Minibinder design against a SpoIIAA-like protein from Marinilabilia

A proline in one of the target's helices offered the binder a rigid, nonpolar ring, flanked by isoleucine, valine, methionine and leucine side chains. The target was a SpoIIAA-like protein from Marinilabilia, possibly a single domain of it, and the binder was a 73-residue minibinder. Every structure and binding effect described here was computed, and none was measured.

Target sequence: MSVLHDQVGFLPATKECLASVDFNWRSGAVVGTFKGKVTVDDILSFWDDLMRGGDLPAETKGVLLDFSNAKLSFKASAYLRIVDYFVENISFVRRFKIGVVANTPHNIVVLMLIARENYMYELRPFTTKRACLVWIKG

Starting binder sequence: NEEEELKELLRRLFRQANKWIRAQKRQARDDDDSSTETAVERAQQRIERFLDELIRLAPDLAEDDFDDDDDDD

In silico complex, binder last:
């Protein structure tokens, strides 16, 4: 039983592509920091884990996915799989502002494609975690 | 000559994405500079127009162009 290095019980566990998961209490944000090659399945798995985890705090306003040290390694058409997932799980996803942090032109273009399909959910790209947390806090 | 149109569109798109990134970084340092706010907005609008054209020109092109990002193989 791992107690000291686990996050709080409602957060996804760390993985090969996921360097850390934290909760920012000031902004009410789940903060997932990704690393290395990140596939569509990695992103969907993160959301699956978040959905199946324990009850999120009532303070939770958003989810921040930080790709600053990661590369979104998937075909551009695969962004539709993420859009479809969000729509299929909209009752959970619409609870949050979804912030994505990226600093390469490739990652930004992919994330902006996802953001364009946002009439049911709220997703926005940023270049810094700080700006994203400010936006989530509102 | 759709292939050449697509390549040029992708070039322009990535150029604007780099401008957006640089403007965003400047805005994060100088949060009260209206010229950086305008630069972020202009780059965002151009990206959105180019994304419209990308989807129109080749709706299934996205399968390959991001896979060819280089060297991670």

At the start, the binder's first helix lay across the target's Pro105 and Val109, with its Trp20 reaching the target's Ile108, Met112, Pro125, Phe126 and Thr127. The second helix faced the target's Met112, Leu113 and Arg116, and the loop after it brought binder Phe66 against Ala76 and Val110, among others. All changes below were made in the binder.

The opening candidate carried N18G, I55A and D64S, and its predicted binding was greatly diminished. In the starting design, first-helix Asn18 had rested on the target's Pro105, second-helix Ile55 on Leu113, and loop residue Asp64 had formed a salt bridge with Lys75. The candidate could not be placed reliably on the target. Lost side-chain bulk, lost charge or a helix loosened by glycine could each have contributed.

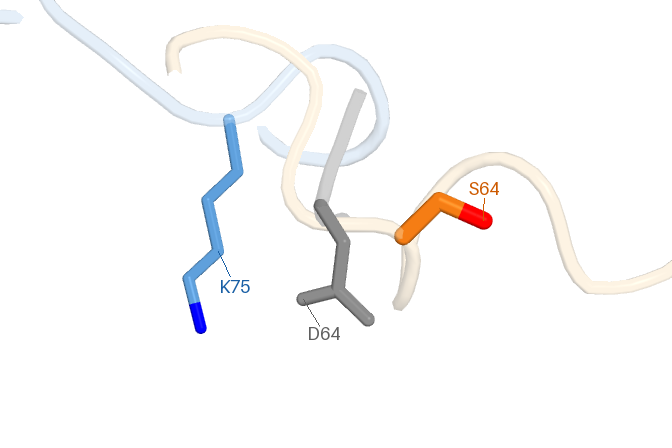
D64S near the target's Lys75, overlaid on the earlier pose, with the old side chain gray, the new one orange and target residues blue. These views use one predicted model apiece and draw its polar contacts as dashes; the text goes by what most predictions agree on, which may be fewer bonds.

If A17G went ahead, the prediction was that the running best would remain by far the better binder. Ala17, in the first helix, had set its methyl group against the target's Pro105, and with glycine there no dependable pose emerged. Glycine removes that methyl and makes a helix more flexible, and either effect might explain why so small a change cost so much.

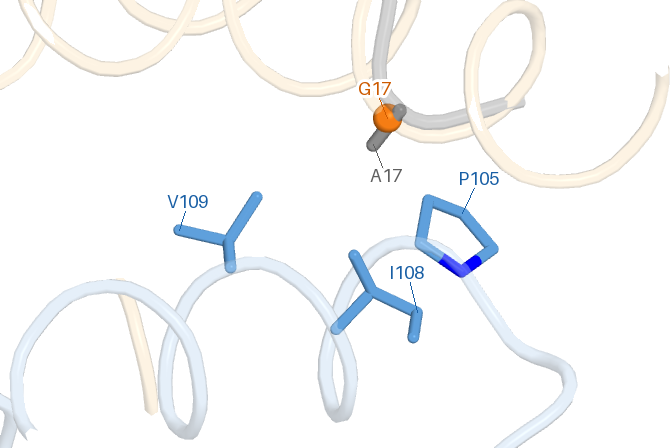
A17G beside the target's Pro105, Ile108 and Val109.

The binder was next altered by Q24D, and its modelled grip on the target tightened. Gln24, in the first helix, had simply leaned on the target's Thr127. Aspartate kept that contact and hydrogen-bonded to both the backbone and side chain of the threonine, so its short carboxylate seemed well matched to the donors on this loop. Binder Lys25 also reached Thr127, while Glu48 lost a backbone hydrogen bond to the target's Arg116. This candidate became the running best.

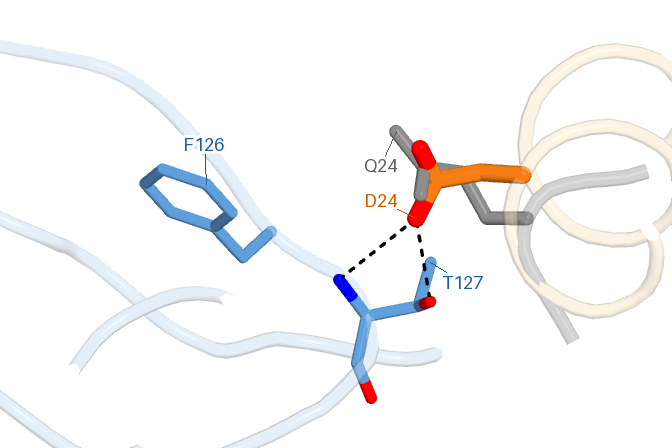
Q24D with the target's Phe126 and Thr127.

Together, E48N, L51F and D64V boosted predicted affinity. In the second helix, Phe51 kept the leucine's contacts with the target's Met112, Leu113 and Arg116 and extended to Val109, while Asn48 gave up the salt bridge Glu48 had by then formed with Arg116 and only grazed it. Asp64 no longer had a steady partner, whereas valine settled against the target's Ala76. Binder Asp67 also gained a salt bridge with the target's Lys71. Broader nonpolar coverage plausibly outweighed the lost charge pair, though no change was tested separately. All three were carried forward.

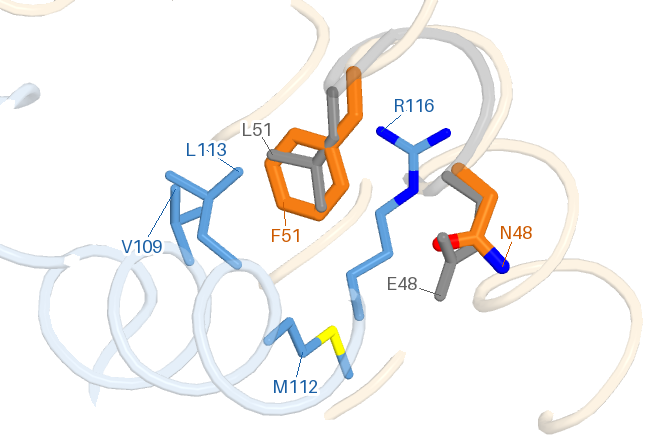
L51F and E48N facing the target's Val109, Met112, Leu113 and Arg116.

For N18R with Q44T, the computed verdict was improved binding. First-helix Arg18 lay on the target's Pro105 as asparagine had, and second-helix Thr44 took over the glutamine's contact with Met112. The new contacts came elsewhere: binder Phe14 met the target's His106, Asn48 hydrogen-bonded to Arg116, and Leu61 reached Leu113. This suggested a small reseating of the binder, which could not be credited to either change alone. The pair joined the running best.

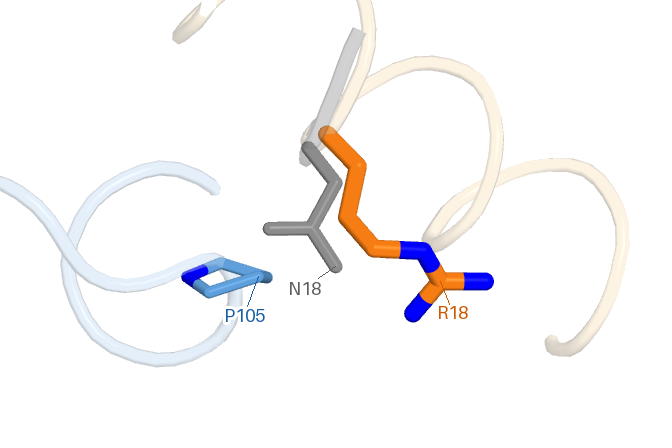
N18R next to the target's Pro105.

The mutant with L13Y and A28L showed sharply diminished predicted binding. Both positions were in the first helix, where Leu13 had touched the target's Val109 and Ala28 had just brushed Thr128. The modelling found no convincing complex. Both replacements were larger, and tyrosine brought a hydroxyl toward a nonpolar surface, so crowding or an unpartnered polar group was a possible cause.

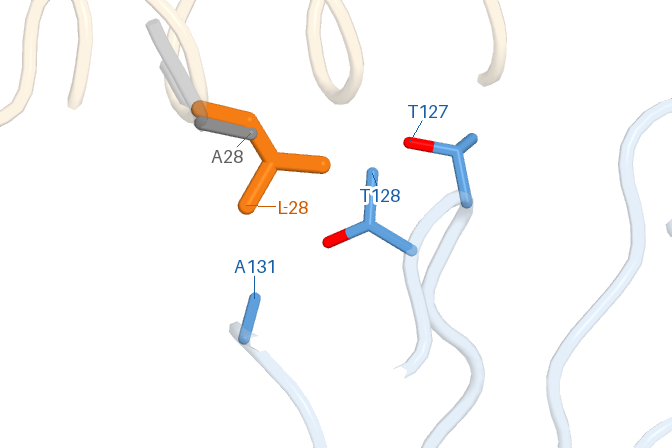
A28L, overlaid on the earlier pose, near the target's Thr127, Thr128 and Ala131.

With F14W and I55L in place, the running best was expected to stay well ahead. First-helix Phe14 had fitted against the target's Pro105, His106 and Val109, while Ile55 by now only skimmed Tyr79 and Arg116. The candidate's position on the target was uncertain. Tryptophan may have been too broad for the phenylalanine's space, although the pairing left that unproven.

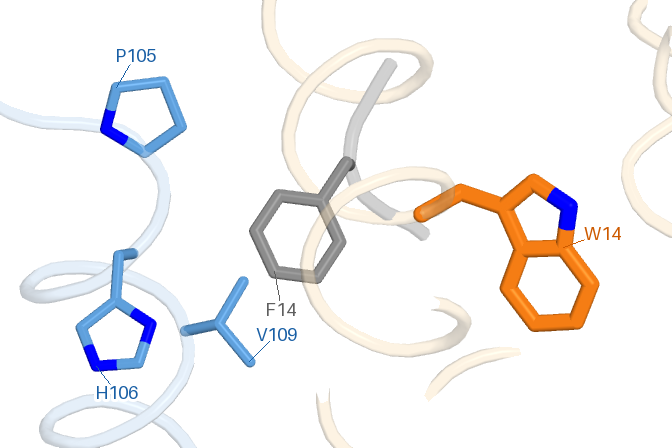
F14W by the target's Pro105, His106 and Val109.

Altering the binder by A17N and R18Q loosened its predicted grip severely. Ala17 and Arg18 had both contacted the target's Pro105, and no trustworthy pose remained. Asparagine is larger and more polar than alanine and less favorable in a helix. Together with the glycine result, this hinted that position 17 suited a small, nonpolar helix former, but the glutamine might also have mattered.

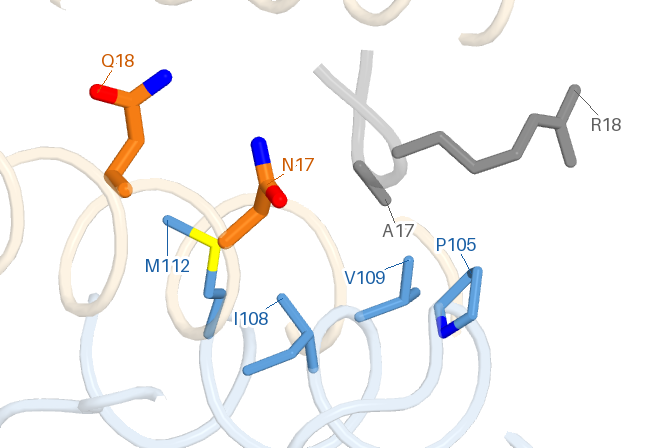
A17N and R18Q, overlaid on the earlier pose, with the target's Pro105, Ile108, Val109 and Met112.

The second-helix changes S35A, I55L and R56A left predicted affinity about the same. Positions 35 and 56 had no steady target contact before or after. Leu55 grazed the target's Arg116 much as isoleucine had, though no longer Tyr79, and binder Leu61 picked up Ser77. The changes were not kept. Since I55L was tolerated here, F14W became the likelier cause of the loss when those two were paired.

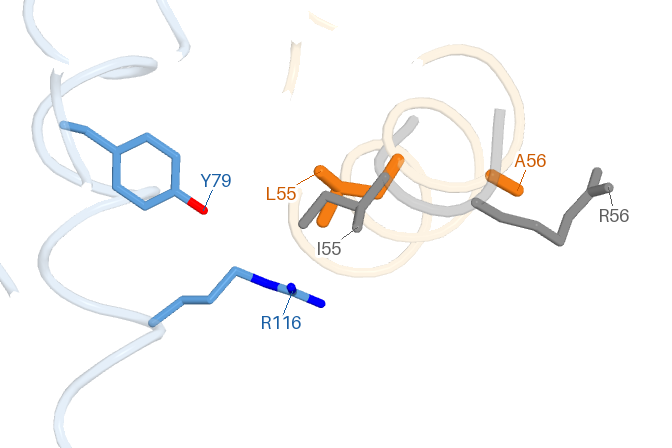
I55L and R56A near the target's Tyr79 and Arg116.

The computed verdict on W20V with K25S was much worse binding. Trp20 had spanned from the target's helical Ile108 and Met112 to Pro125, Phe126 and Thr127, and Lys25, also in the first helix, had lain against Thr127. No binding mode could be assigned with confidence. Valine is too small to cover what an indole ring covers, which made it the more natural suspect, though the shortened residue 25 was not ruled out.

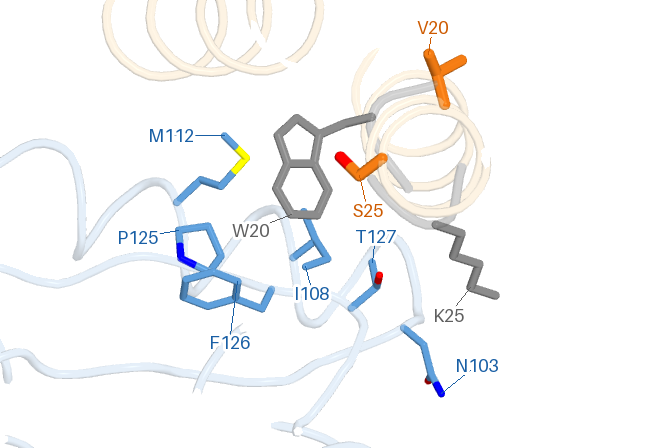
W20V and K25S, overlaid on the earlier pose, with the target's Asn103, Ile108, Met112, Pro125, Phe126 and Thr127.

In mutant A62E, predicted binding was roughly preserved. This loop position made only glancing contact with the target's Ser77 as either alanine or glutamate, so the added charge probably stayed in solvent. The running best was unchanged.

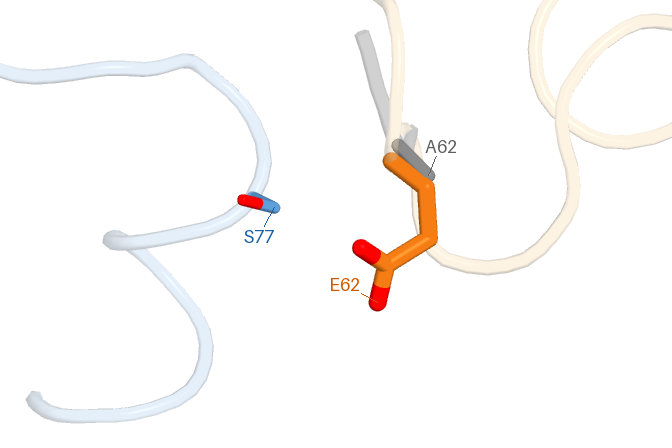
A62E near the target's Ser77.

If L13M and I55G were adopted, the modelling indicated, the running best would be much the stronger binder. Leu13 had sat on the target's Val109, with Ile55 at the fringe near Tyr79 and Arg116, and the candidate gave no reliable pose. Methionine is nonpolar but more flexible than leucine, and glycine could have weakened the second helix. Both candidates that shrank position 55 fared badly, but each carried other changes.

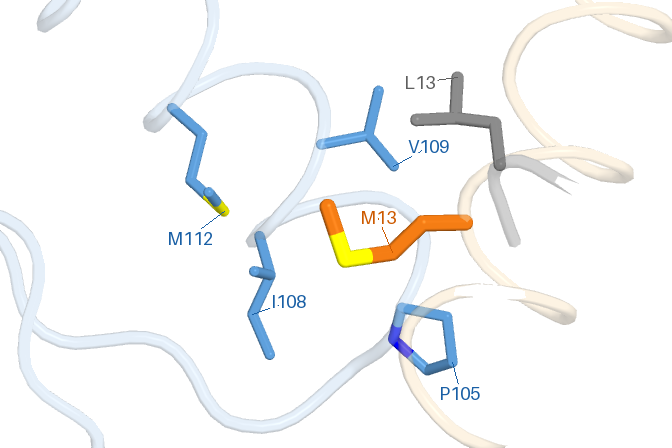
L13M with the target's Pro105, Ile108, Val109 and Met112.

When the binder was altered by R18W and D24V, its computed hold on the target became far looser. Arg18 had lain on the target's Pro105 and Asp24 had hydrogen-bonded to Thr127, and the new complex could not be confidently modelled. A valine side chain cannot make those bonds, and tryptophan may also have crowded the proline.

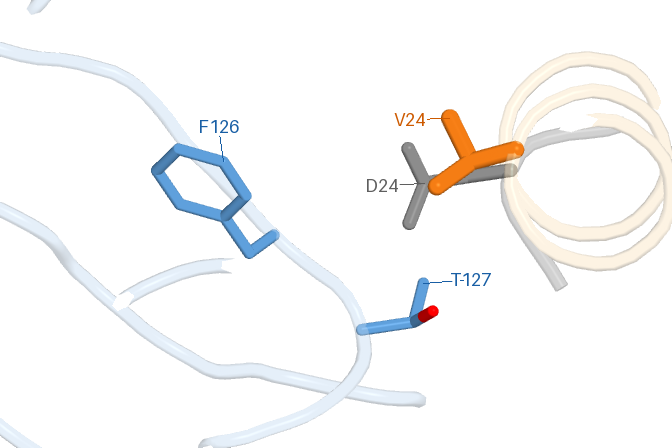
D24V beside the target's Phe126 and Thr127.

The combination of F14M, D24P and F51L heavily compromised predicted affinity. Met14 kept the target's Pro105 and Val109 but lost His106. Pro24, a residue that tends to distort helices, had no steady contact in place of the bonds to Thr127. Leu51 kept Leu113 and Arg116 but lost Val109 and Met112, and binder Thr44 also left Met112. New contacts with the target's Asn103, Arg116 and Ser77 apparently did not compensate, and the damage could not be divided among the changes.

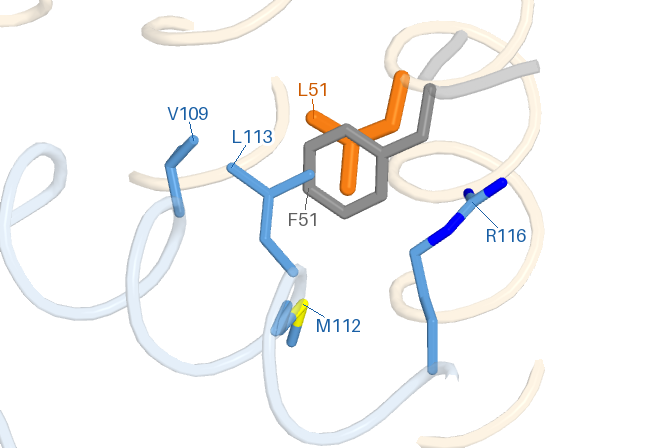
F51L facing the target's Val109, Met112, Leu113 and Arg116.

For E2R with T38R, the predicted binding verdict was an improvement. Neither position 2, in the first helix, nor position 38, in the second, steadily touched the target before or after, so the contacts did not explain the gain. Both changes entered the running best.

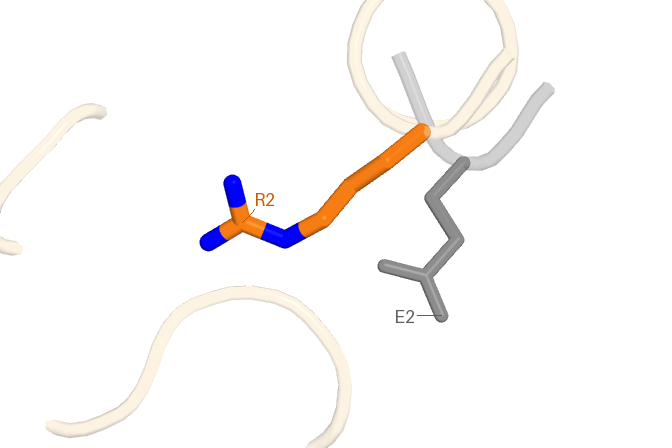
E2R, with no target residue close enough to be drawn.

The mutant bearing A17E, F51W and F66L had markedly diminished binding in the prediction. Ala17 had faced the target's Pro105, Phe51 had covered Val109, Met112, Leu113 and Arg116, and Phe66 had nestled among Ala76, Val109, Val110 and Leu113. No credible pose was found. A charge beside the proline, an oversized ring and an underfilled patch were all possible causes.

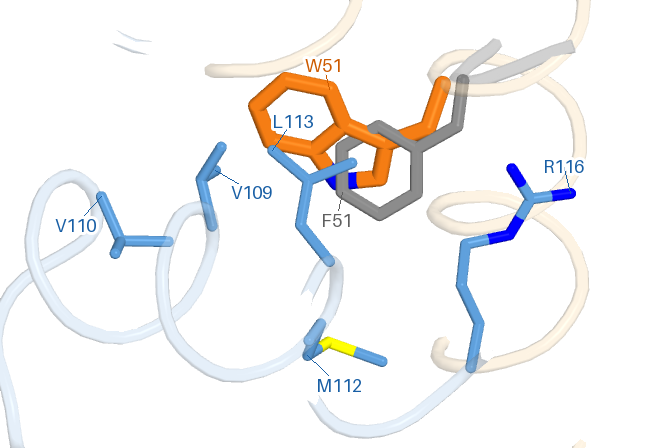
F51W, overlaid on the earlier pose, with the target's Val109, Val110, Met112, Leu113 and Arg116.

The best design overall carried E2R, N18R, Q24D, T38R, Q44T, E48N, L51F and D64V. It was predicted to bind far better than the starting design, with a confidently modelled interface.

Final binder sequence: NREEELKELLRRLFRQARKWIRADKRQARDDDDSSTERAVERATQRINRFFDELIRLAPDLAEVDFDDDDDDD

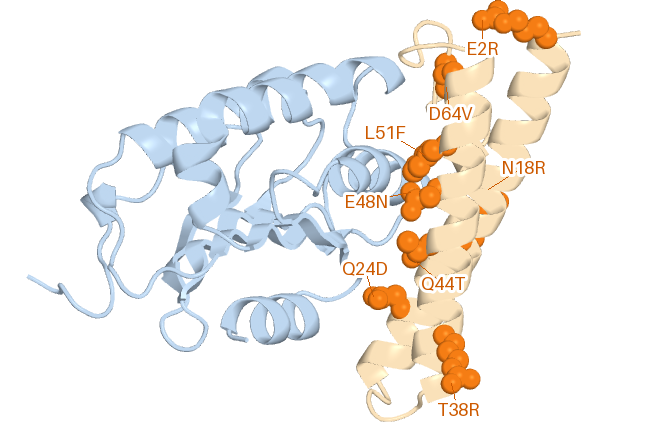
The whole final complex, with the target pale blue, the binder pale orange and side chains that differ from the start as orange spheres.

The predictions favored a closely fitted nonpolar core. Binder Leu13, Phe14, Ala17 and Ile21 surrounded the target's Pro105 and its neighbors, Trp20 bridged Ile108 and Met112 to the Pro125 strand, and Phe51 and Phe66 covered Val109 and Leu113, with Val64 on Ala76. At the edges they favored a short hydrogen-bond acceptor at position 24 for the target's Thr127, Asn48 and Asp52 for Arg116, and Asp67 for Lys71. The evidence was most direct for alanine over glycine at 17 and aspartate over glutamine at 24, each tested alone.

The predictions argued against glycine or proline in the helices, polar residues at 17, loss of the carboxylate at 24, and enlarging or shrinking the aromatic residues at 14, 20, 51 and 66, though most of those lessons came from combined changes. Peripheral positions such as 35, 56 and 62 appeared to leave more freedom.